# Mutating a nanobody against a DUF7674 family protein

Target, a DUF7674 family protein from Enterobacterales: MLSDDFLMRQSLLFSLVGKALVNQLASLNHSEKSALFQHIETGMRSDNDELATAVATGLVESLVTASDENESVWKEIEAYLHVESKKHALAWKNFGQ

Starting nanobody, numbered sequentially along the chain: QVQLVESGGGPVEAGGSLRLSCAASGRTSSPLTMAWFRQAPGKEREFLSVLRMIGGRSSIADSVKGRFTMSRDPAKITVYLQMNGLKPEDTAVYYCAASRKFGIGGLFRPEKYDDWGQGTQVTVSS

This is the structural model for those sequences.
Amino acid sequence: MLSDDFLMRQSLLFSLVGKALVNQLASLNHSEKSALFQHIETGMRSDNDELATAVATGLVESLVTASDENESVWKEIEAYLHVESKKHALAWKNFGQ
Amino acid sequence: QVQLVESGGGPVEAGGSLRLSCAASGRTSSPLTMAWFRQAPGKEREFLSVLRMIGGRSSIADSVKGRFTMSRDPAKITVYLQMNGLKPEDTAVYYCAASRKFGIGGLFRPEKYDDWGQGTQVTVSS
Repeated sequence: MLSDDFLMRQSLLFSLVGKALVNQLASLNHSEKSALFQHIETGMRSDNDELATAVATGLVESLVTASDENESVWKEIEAYLHVESKKHALAWKNFGQ
Repeated sequence: QVQLVESGGGPVEAGGSLRLSCAASGRTSSPLTMAWFRQAPGKEREFLSVLRMIGGRSSIADSVKGRFTMSRDPAKITVYLQMNGLKPEDTAVYYCAASRKFGIGGLFRPEKYDDWGQGTQVTVSS
């Protein structure tokens, strides 16, 4: 059984990936974005609860936070998000309101 | 299981300020979410604020928005509640709570939290 410290470290690592993705979004082509956002969705749907949790709380939530000040960046992210990742991102975006 | 310890409560005059602290400790002290609640005598626990430990996004109850602010220490598992413009109606026991659940629905409900502190008394005199 993995420790809570491991889950926190995984969530932190995924949050850094999310921030980096937002910062580099304009340098990615459509195929690269599609592949990355599909991988995010696969993680959200994982039977491994720790992975799904780290993807949700680290990666997906950081996509929202890092795009808070730029609506056009958020709209692009929203368009590439798949079902489960989009649902979580929208819930997170509206939670802090 | 996480142990939570609140501190910083006490008596304060109306209009005054207090800063509450909640430190998390224990062998598995890495919660995803931490929150503040309060309970006045004879009342149910009232949600005040919640913060996701990664990313730092927070929400605060409308009843205290503009007066209370939740924050965290990025170097350790500690959260704070800064309370300004205190009123006699703010008199209550203030509780820190933690959750390992990543779902966002119901984070204002006490049932979402698995770990609770002992509480710290805040008494606001007029």

All structures and binding changes here came from computational predictions, not measurements.

## Step 1: Gly55Arg and Ser58Ala

The binder's CDR2 loop received arginine in place of Gly55 and alanine in place of Ser58. Neither original residue had assignable contacts, since the starting design could not be placed reliably on the target.

The pair was computed to be favorable and became the baseline. Arg55 formed a salt bridge with target Glu61, hydrogen-bonded to Ser15 and the Thr57 backbone, and lay against Thr65 and Trp92. Ala58 only grazed target Phe95 and Gly96. The arginine plausibly anchored the loop, though neither mutation was tested alone.

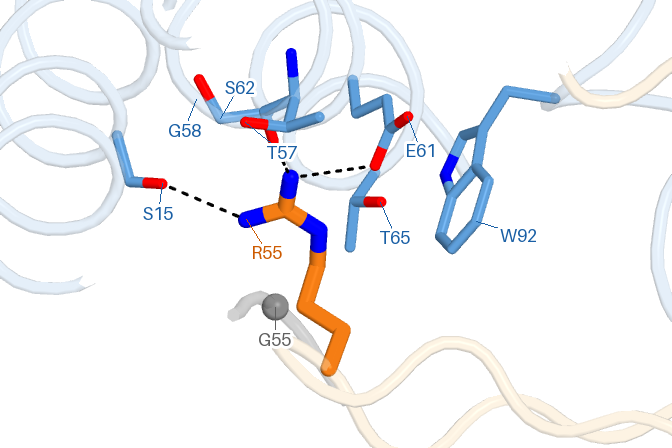
Binder Gly55Arg near target Ser15, Glu61 and Trp92, with the old residue gray, the new orange and the target's blue. The close-ups each come from a single predicted structure, whose polar contacts are dashed; only those that persist from model to model count as bonds in the text.

## Step 2: Ser29Thr and Ser30Asp

CDR1 took threonine in place of Ser29, which had no persistent contact, and aspartate in place of Ser30, which hydrogen-bonded to target Asp5.

This was computed to be strongly unfavorable, leaving no reliable pose. Repulsion between the aspartates is a reasonable guess, but the threonine may have contributed.

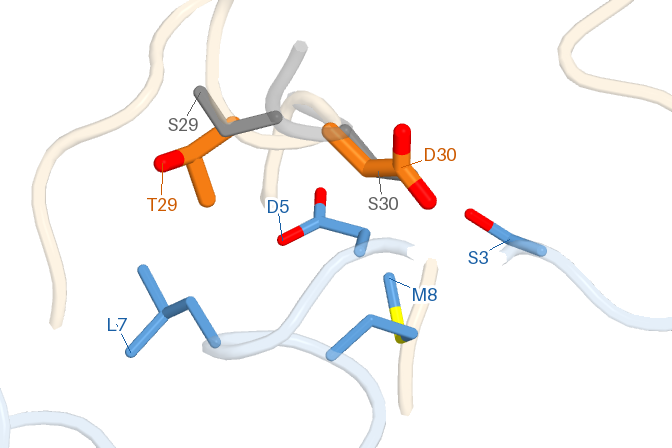
Binder Ser29Thr and Ser30Asp, overlaid on the baseline pose near target Asp5 and Met8.

## Step 3: Phe102Ser

Serine went in place of Phe102, a CDR3 residue resting on target Ala52, Thr53 and Ala56.

The mutation was computed to be unfavorable, and the binder's placement became uncertain. Small, polar serine probably could not cover this largely nonpolar helical patch.

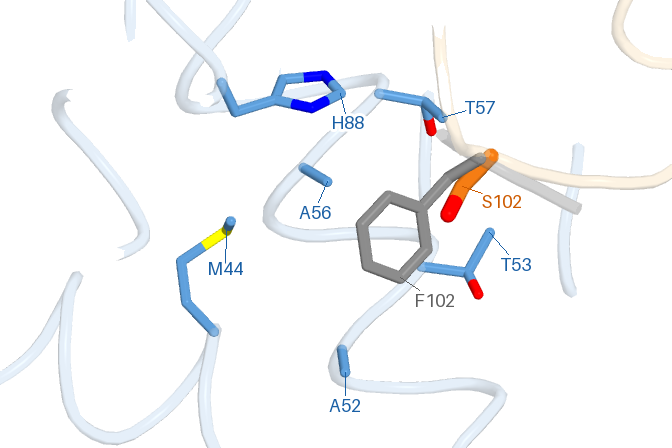
Binder Phe102Ser beside target Ala52, Thr53 and Ala56.

## Step 4: Arg57Gly and Phe102Tyr

This step put glycine in place of binder Arg57 and tyrosine in place of Phe102. The arginine had formed a salt bridge with target Asp68, hydrogen-bonded to the Trp92 backbone and leaned on Trp92 and Phe95. The phenylalanine had covered the patch around target Ala56.

Together they were computed to be unfavorable, with no dependable pose. Either the missing arginine side chain or tyrosine's added hydroxyl could have been responsible.

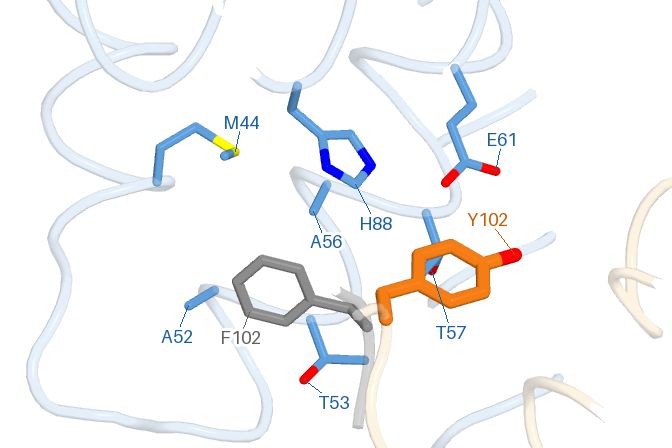
Binder Phe102Tyr, overlaid on the baseline pose near target Thr53 and Ala56.

## Step 5: Gly105Leu

CDR3 received leucine in place of Gly105, which had no lasting contact with the target.

Computed to be strongly favorable, this mutation joined the baseline. Leu105 settled against target Ala91, and binder Arg55 gained a hydrogen bond to the backbone of target Gly58. Leucine likely buried more nonpolar surface and may also have stiffened the loop.

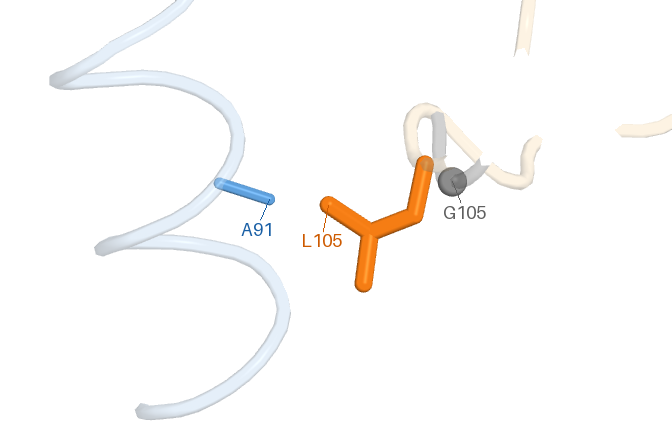
Binder Gly105Leu beside target Ala91.

## Step 6: Arg52Ala and Gly103Asn

The binder took alanine in place of Arg52 and asparagine in place of Gly103. Arg52 had made a salt bridge with target Glu61 and touched Trp92 and Phe95, while Gly103 had no regular partner.

The combination was computed to be favorable and was carried forward. Binder Ala52 still touched both aromatics, and Asn103 found no steady partner. The salt bridge disappeared, as did contacts from binder Ile54 and Phe102 to target Ser11 and His88, respectively. The contacts alone did not explain the gain.

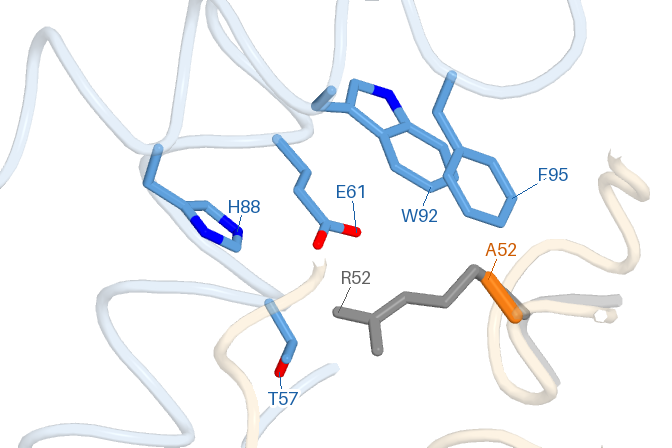
Binder Arg52Ala near target Glu61, Trp92 and Phe95.

## Step 7: Ser59Arg

Arginine was tried in place of Ser59, a CDR2 residue lying against target Phe95.

The effect was computed to be strongly unfavorable. Arg59 held no stable contact, the binder shifted, and its Ser30 lost its hydrogen bonds to target Asp5. The long, charged side chain may not have fitted beside the ring.

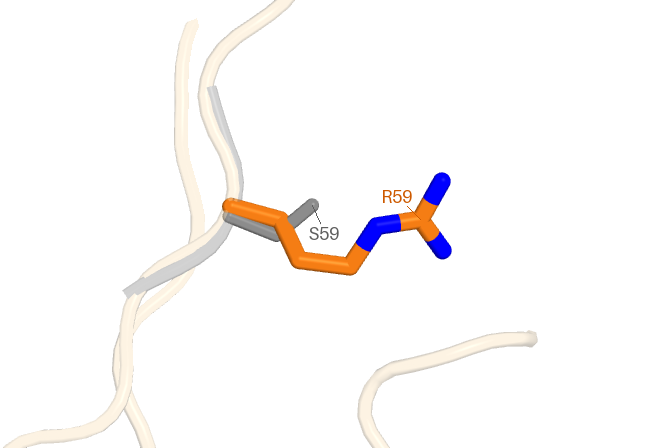
Binder Ser59Arg, with the baseline binder overlaid on the variant's pose.

## Step 8: Thr28Ser and Leu32Arg

CDR1 received serine in place of Thr28, which brushed target Asp5, and arginine in place of Leu32, which rested on target Thr53.

These mutations were computed to be strongly unfavorable. In a shifted pose, Ser28 grazed target Phe95, while Arg32 met target Thr57 and formed a salt bridge with Glu61. Binder Ser30 and Ile54 lost their holds on target Asp5 and Met8. The new charge pair may have drawn the binder out of register.

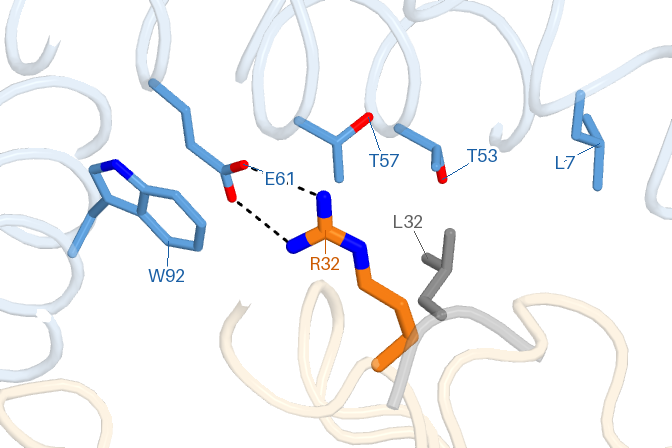
Binder Leu32Arg near target Thr53, Thr57 and Glu61.

## Step 9: Thr28Arg and Arg55Asn

Next came arginine in place of binder Thr28 and asparagine in place of Arg55. Thr28 had skimmed target Asp5, whereas Arg55 had bonded to target Ser15, Glu61 and the backbone of Thr57 and Gly58.

The result was computed to be strongly unfavorable, without a trustworthy pose. Asparagine, short and neutral, probably could not sustain that network, although its effect was not isolated.

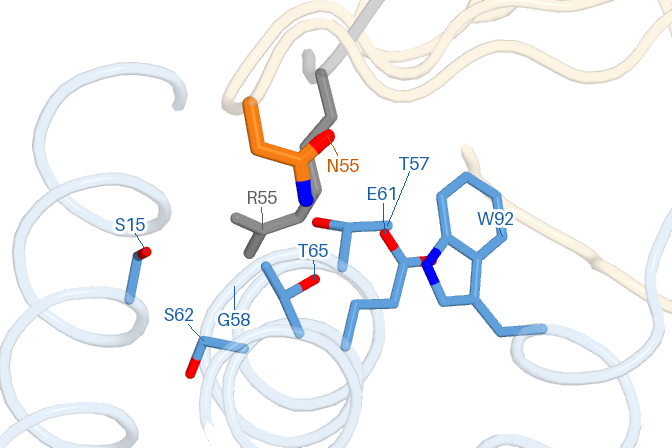
Binder Arg55Asn near target Ser15, Gly58 and Glu61.

## Step 10: Arg57Tyr and Phe102Leu

The binder carried tyrosine in place of Arg57, which engaged target Trp92 and Phe95, and leucine in place of Phe102, which covered target Met44, Ala52, Thr53 and Ala56.

This pairing was computed to be strongly unfavorable, and no clear pose emerged. Two contact patches were altered at once, so either could have caused the loss.

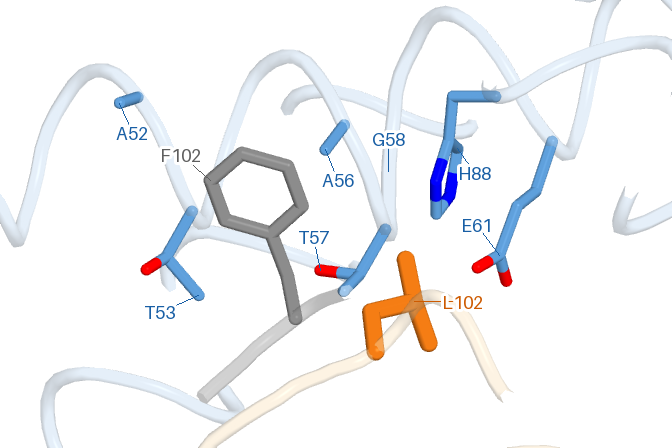
Binder Phe102Leu, overlaid on the baseline pose near target Ala52, Thr53 and Ala56.

## Step 11: Leu32Gln and Arg55Tyr

Glutamine went in place of binder Leu32, the neighbor of target Thr53, and tyrosine in place of Arg55, the charged partner of target Glu61.

The change was computed to be strongly unfavorable, and the binder could not be placed reliably. Tyrosine cannot supply the salt bridge, and glutamine makes a nonpolar contact polar. Both may have mattered.

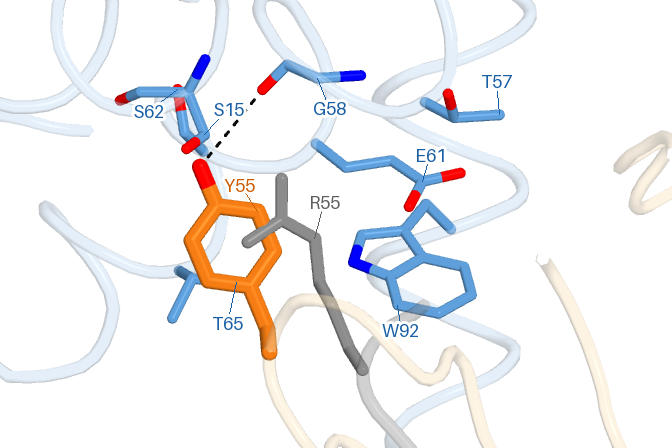
Binder Arg55Tyr near target Ser15, Glu61 and Trp92.

## Step 12: Leu32Gly and Arg55Tyr

Tyrosine in place of binder Arg55 was next paired with glycine in place of Leu32, again altering the partners of target Glu61 and Thr53.

This too was computed to be strongly unfavorable, with an uncertain pose. The shared tyrosine was a natural suspect, but both variants also lacked the leucine.

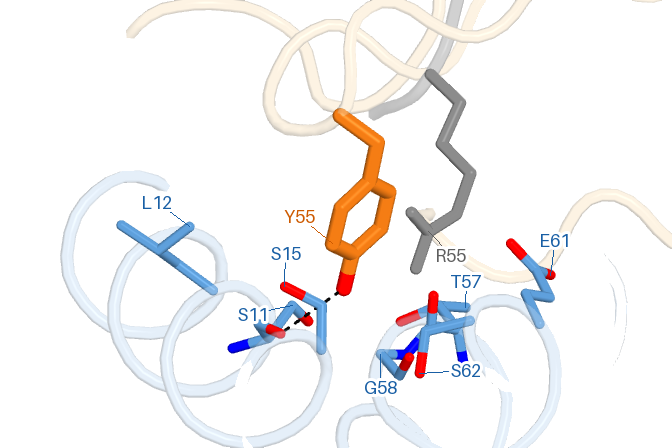
Binder Arg55Tyr near target Ser11, Leu12, Ser15 and Glu61.

## Step 13: Val50Gly and Leu105Val

The binder received glycine in place of Val50, which touched target Phe95, and valine in place of Leu105, which lay against target Lys87 and Ala91.

Shortening both was computed to be unfavorable. Gly50 and Val105 only just reached target Phe95 and Ala91, and binder Ser30 lost its bonds to target Asp5. New contacts with target Asp4, Ser11 and Phe95 elsewhere apparently did not compensate.

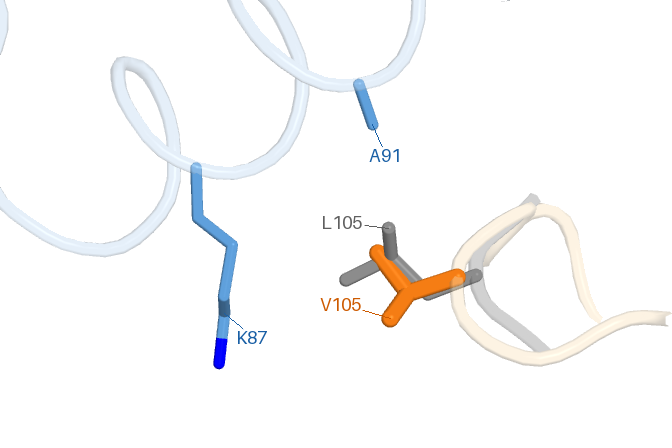
Binder Leu105Val beside target Lys87 and Ala91.

## Step 14: Arg57Tyr

Tyrosine in place of binder Arg57 was tested alone. The arginine had hydrogen-bonded to the backbone of target Trp92 while lying against Trp92 and Phe95.

By itself it was computed to be strongly unfavorable, giving no convincing pose, so it could have accounted for step 10. A rigid ring probably could not reproduce arginine's combination of flexible packing and hydrogen bonding.

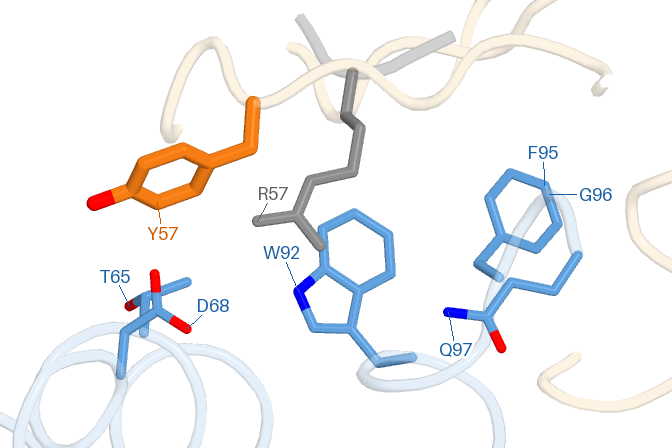
Binder Arg57Tyr near target Asp68, Trp92 and Phe95.

## Step 15: Leu105Gly

Glycine returned in place of binder Leu105, which had contacted target Lys87 and Ala91.

The reversal was computed to be strongly unfavorable and left the pose unresolved. It mirrored step 5, supporting the inference that this helix suited a sizable nonpolar partner.

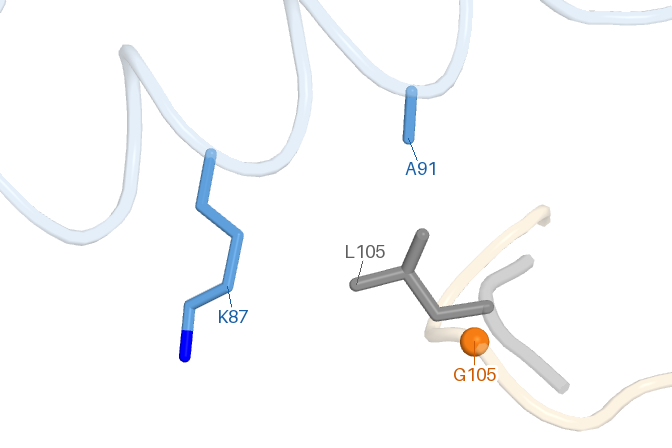
Binder Leu105Gly, overlaid on the baseline pose beside target Lys87 and Ala91.

## Step 16: Thr28Pro and Leu32Ile

CDR1 took proline in place of Thr28, which lightly touched target Asp5, and isoleucine in place of Leu32, which sat on target Thr53.

The pair was computed to be roughly neutral, and the baseline stayed unchanged. Ile32 touched target Thr53 and Leu7, Pro28 had no consistent contact, and binder Ser30 lost its backbone bond to target Asp5. A similar hydrophobic residue seemed acceptable at position 32.

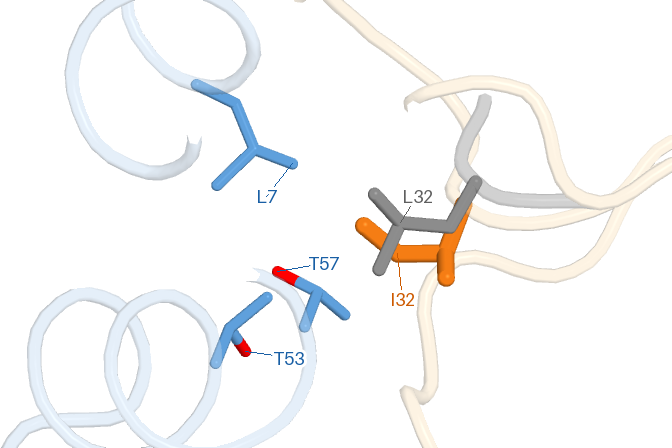
Binder Leu32Ile near target Leu7 and Thr53.

## Step 17: Leu32Asp and Ala52Gly

Aspartate went in place of binder Leu32, next to target Thr53, and glycine in place of binder Ala52, against target Trp92 and Phe95.

The two were computed to be strongly unfavorable, with no credible pose. Burying a charge, removing a methyl group from the aromatics, or both could explain this.

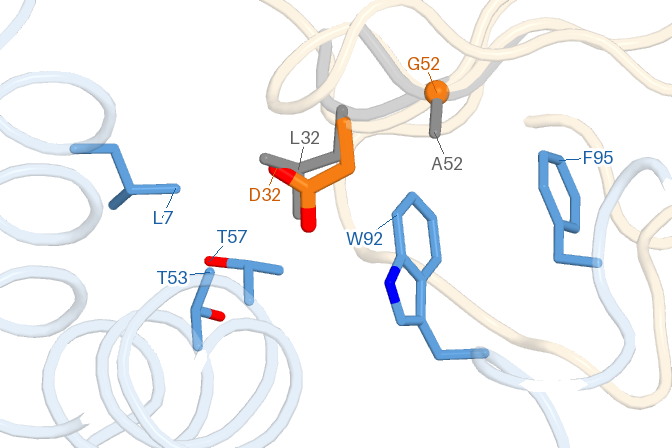
Binder Leu32Asp and Ala52Gly, overlaid on the baseline pose near target Thr53, Trp92 and Phe95.

## Step 18: Leu107Glu

CDR3 received glutamate in place of Leu107, which only brushed target Phe95.

This mutation was computed to be unfavorable. Glu107 found no steady partner. Binder Ile54 gained contact with target Ser11, but Ser30 and Arg57 lost their hydrogen bonds to target Asp5 and Trp92. The leucine may have supported the interface indirectly.

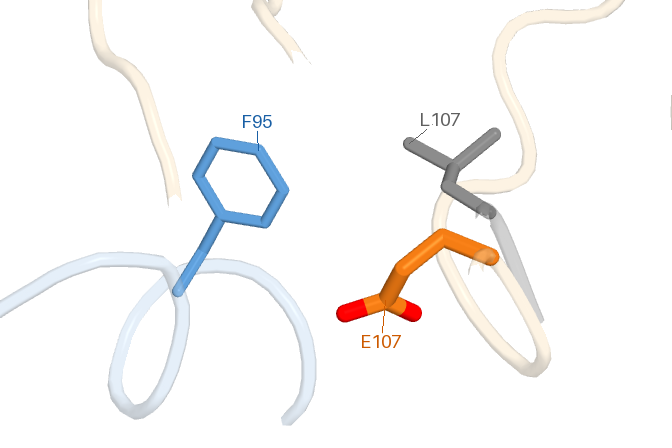
Binder Leu107Glu near target Phe95.

## Step 19: Ala58Gln and Phe102Leu

The binder took glutamine in place of Ala58, which grazed target Phe95 and Gly96, and leucine in place of Phe102, which spanned target Met44, Ala52, Thr53 and Ala56.

The combination was computed to be unfavorable. Gln58 skimmed target Phe95, and Leu102 reached only target Thr53 and Ala56. Hydrogen bonds from binder Arg55 to target Ser15 and Thr57 vanished, as did one from the Ser30 backbone to target Asp5. These losses probably outweighed new contacts with target Leu7, Thr57 and Thr65, though neither mutation could be singled out.

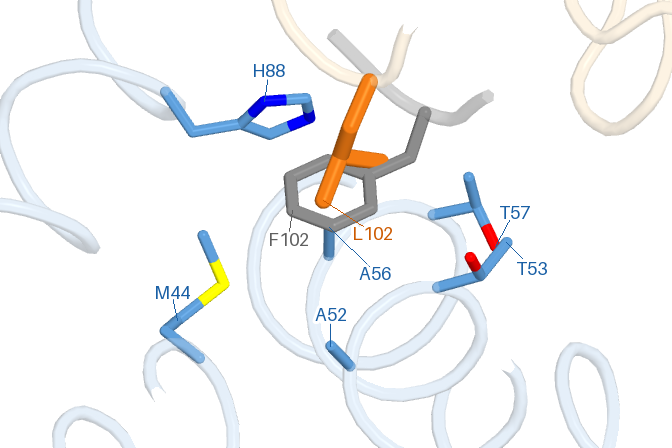
Binder Phe102Leu near target Met44, Thr53 and Ala56.

## The resulting design

The best design was the baseline from step 6: QVQLVESGGGPVEAGGSLRLSCAASGRTSSPLTMAWFRQAPGKEREFLSVLAMIRGRASIADSVKGRFTMSRDPAKITVYLQMNGLKPEDTAVYYCAASRKFNILGLFRPEKYDDWGQGTQVTVSS

It carried arginine in place of Gly55, alanine in place of both Ser58 and Arg52, leucine in place of Gly105 and asparagine in place of Gly103. Together these were computed to be strongly favorable relative to the start, with a confidently predicted interface.

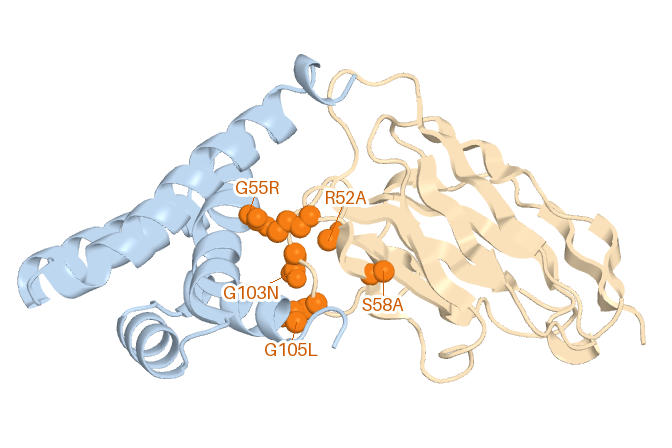
The whole complex, with the target pale blue, the binder pale orange and the mutated side chains as orange spheres.

## What the predictions favored

In CDR2, the predictions favored arginine at binder position 55, reaching target Glu61, Ser15 and nearby backbone, and arginine at 57, against target Trp92 and Phe95. Binder Val50, Ala52, Ser59 and Ile104 completed the packing around those aromatics.

Elsewhere they favored well-fitted nonpolar side chains: phenylalanine at 102 over target Met44, Ala52, Thr53 and Ala56, leucine at 105 against target Lys87 and Ala91, and leucine or isoleucine at 32 beside target Thr53. Near the target's N-terminus, binder Ile54 and Ile77 covered Met8 and Leu2, while binder Ser30 offered hydrogen bonds to Asp5.

The predictions argued against shrinking binder residues 102 or 105, replacing either arginine, or introducing charge at 30, 32, 59 or 107, although the evidence at 30, 32 and 55 came only from paired mutations. They favored preserving this fit over adding a salt bridge at its expense.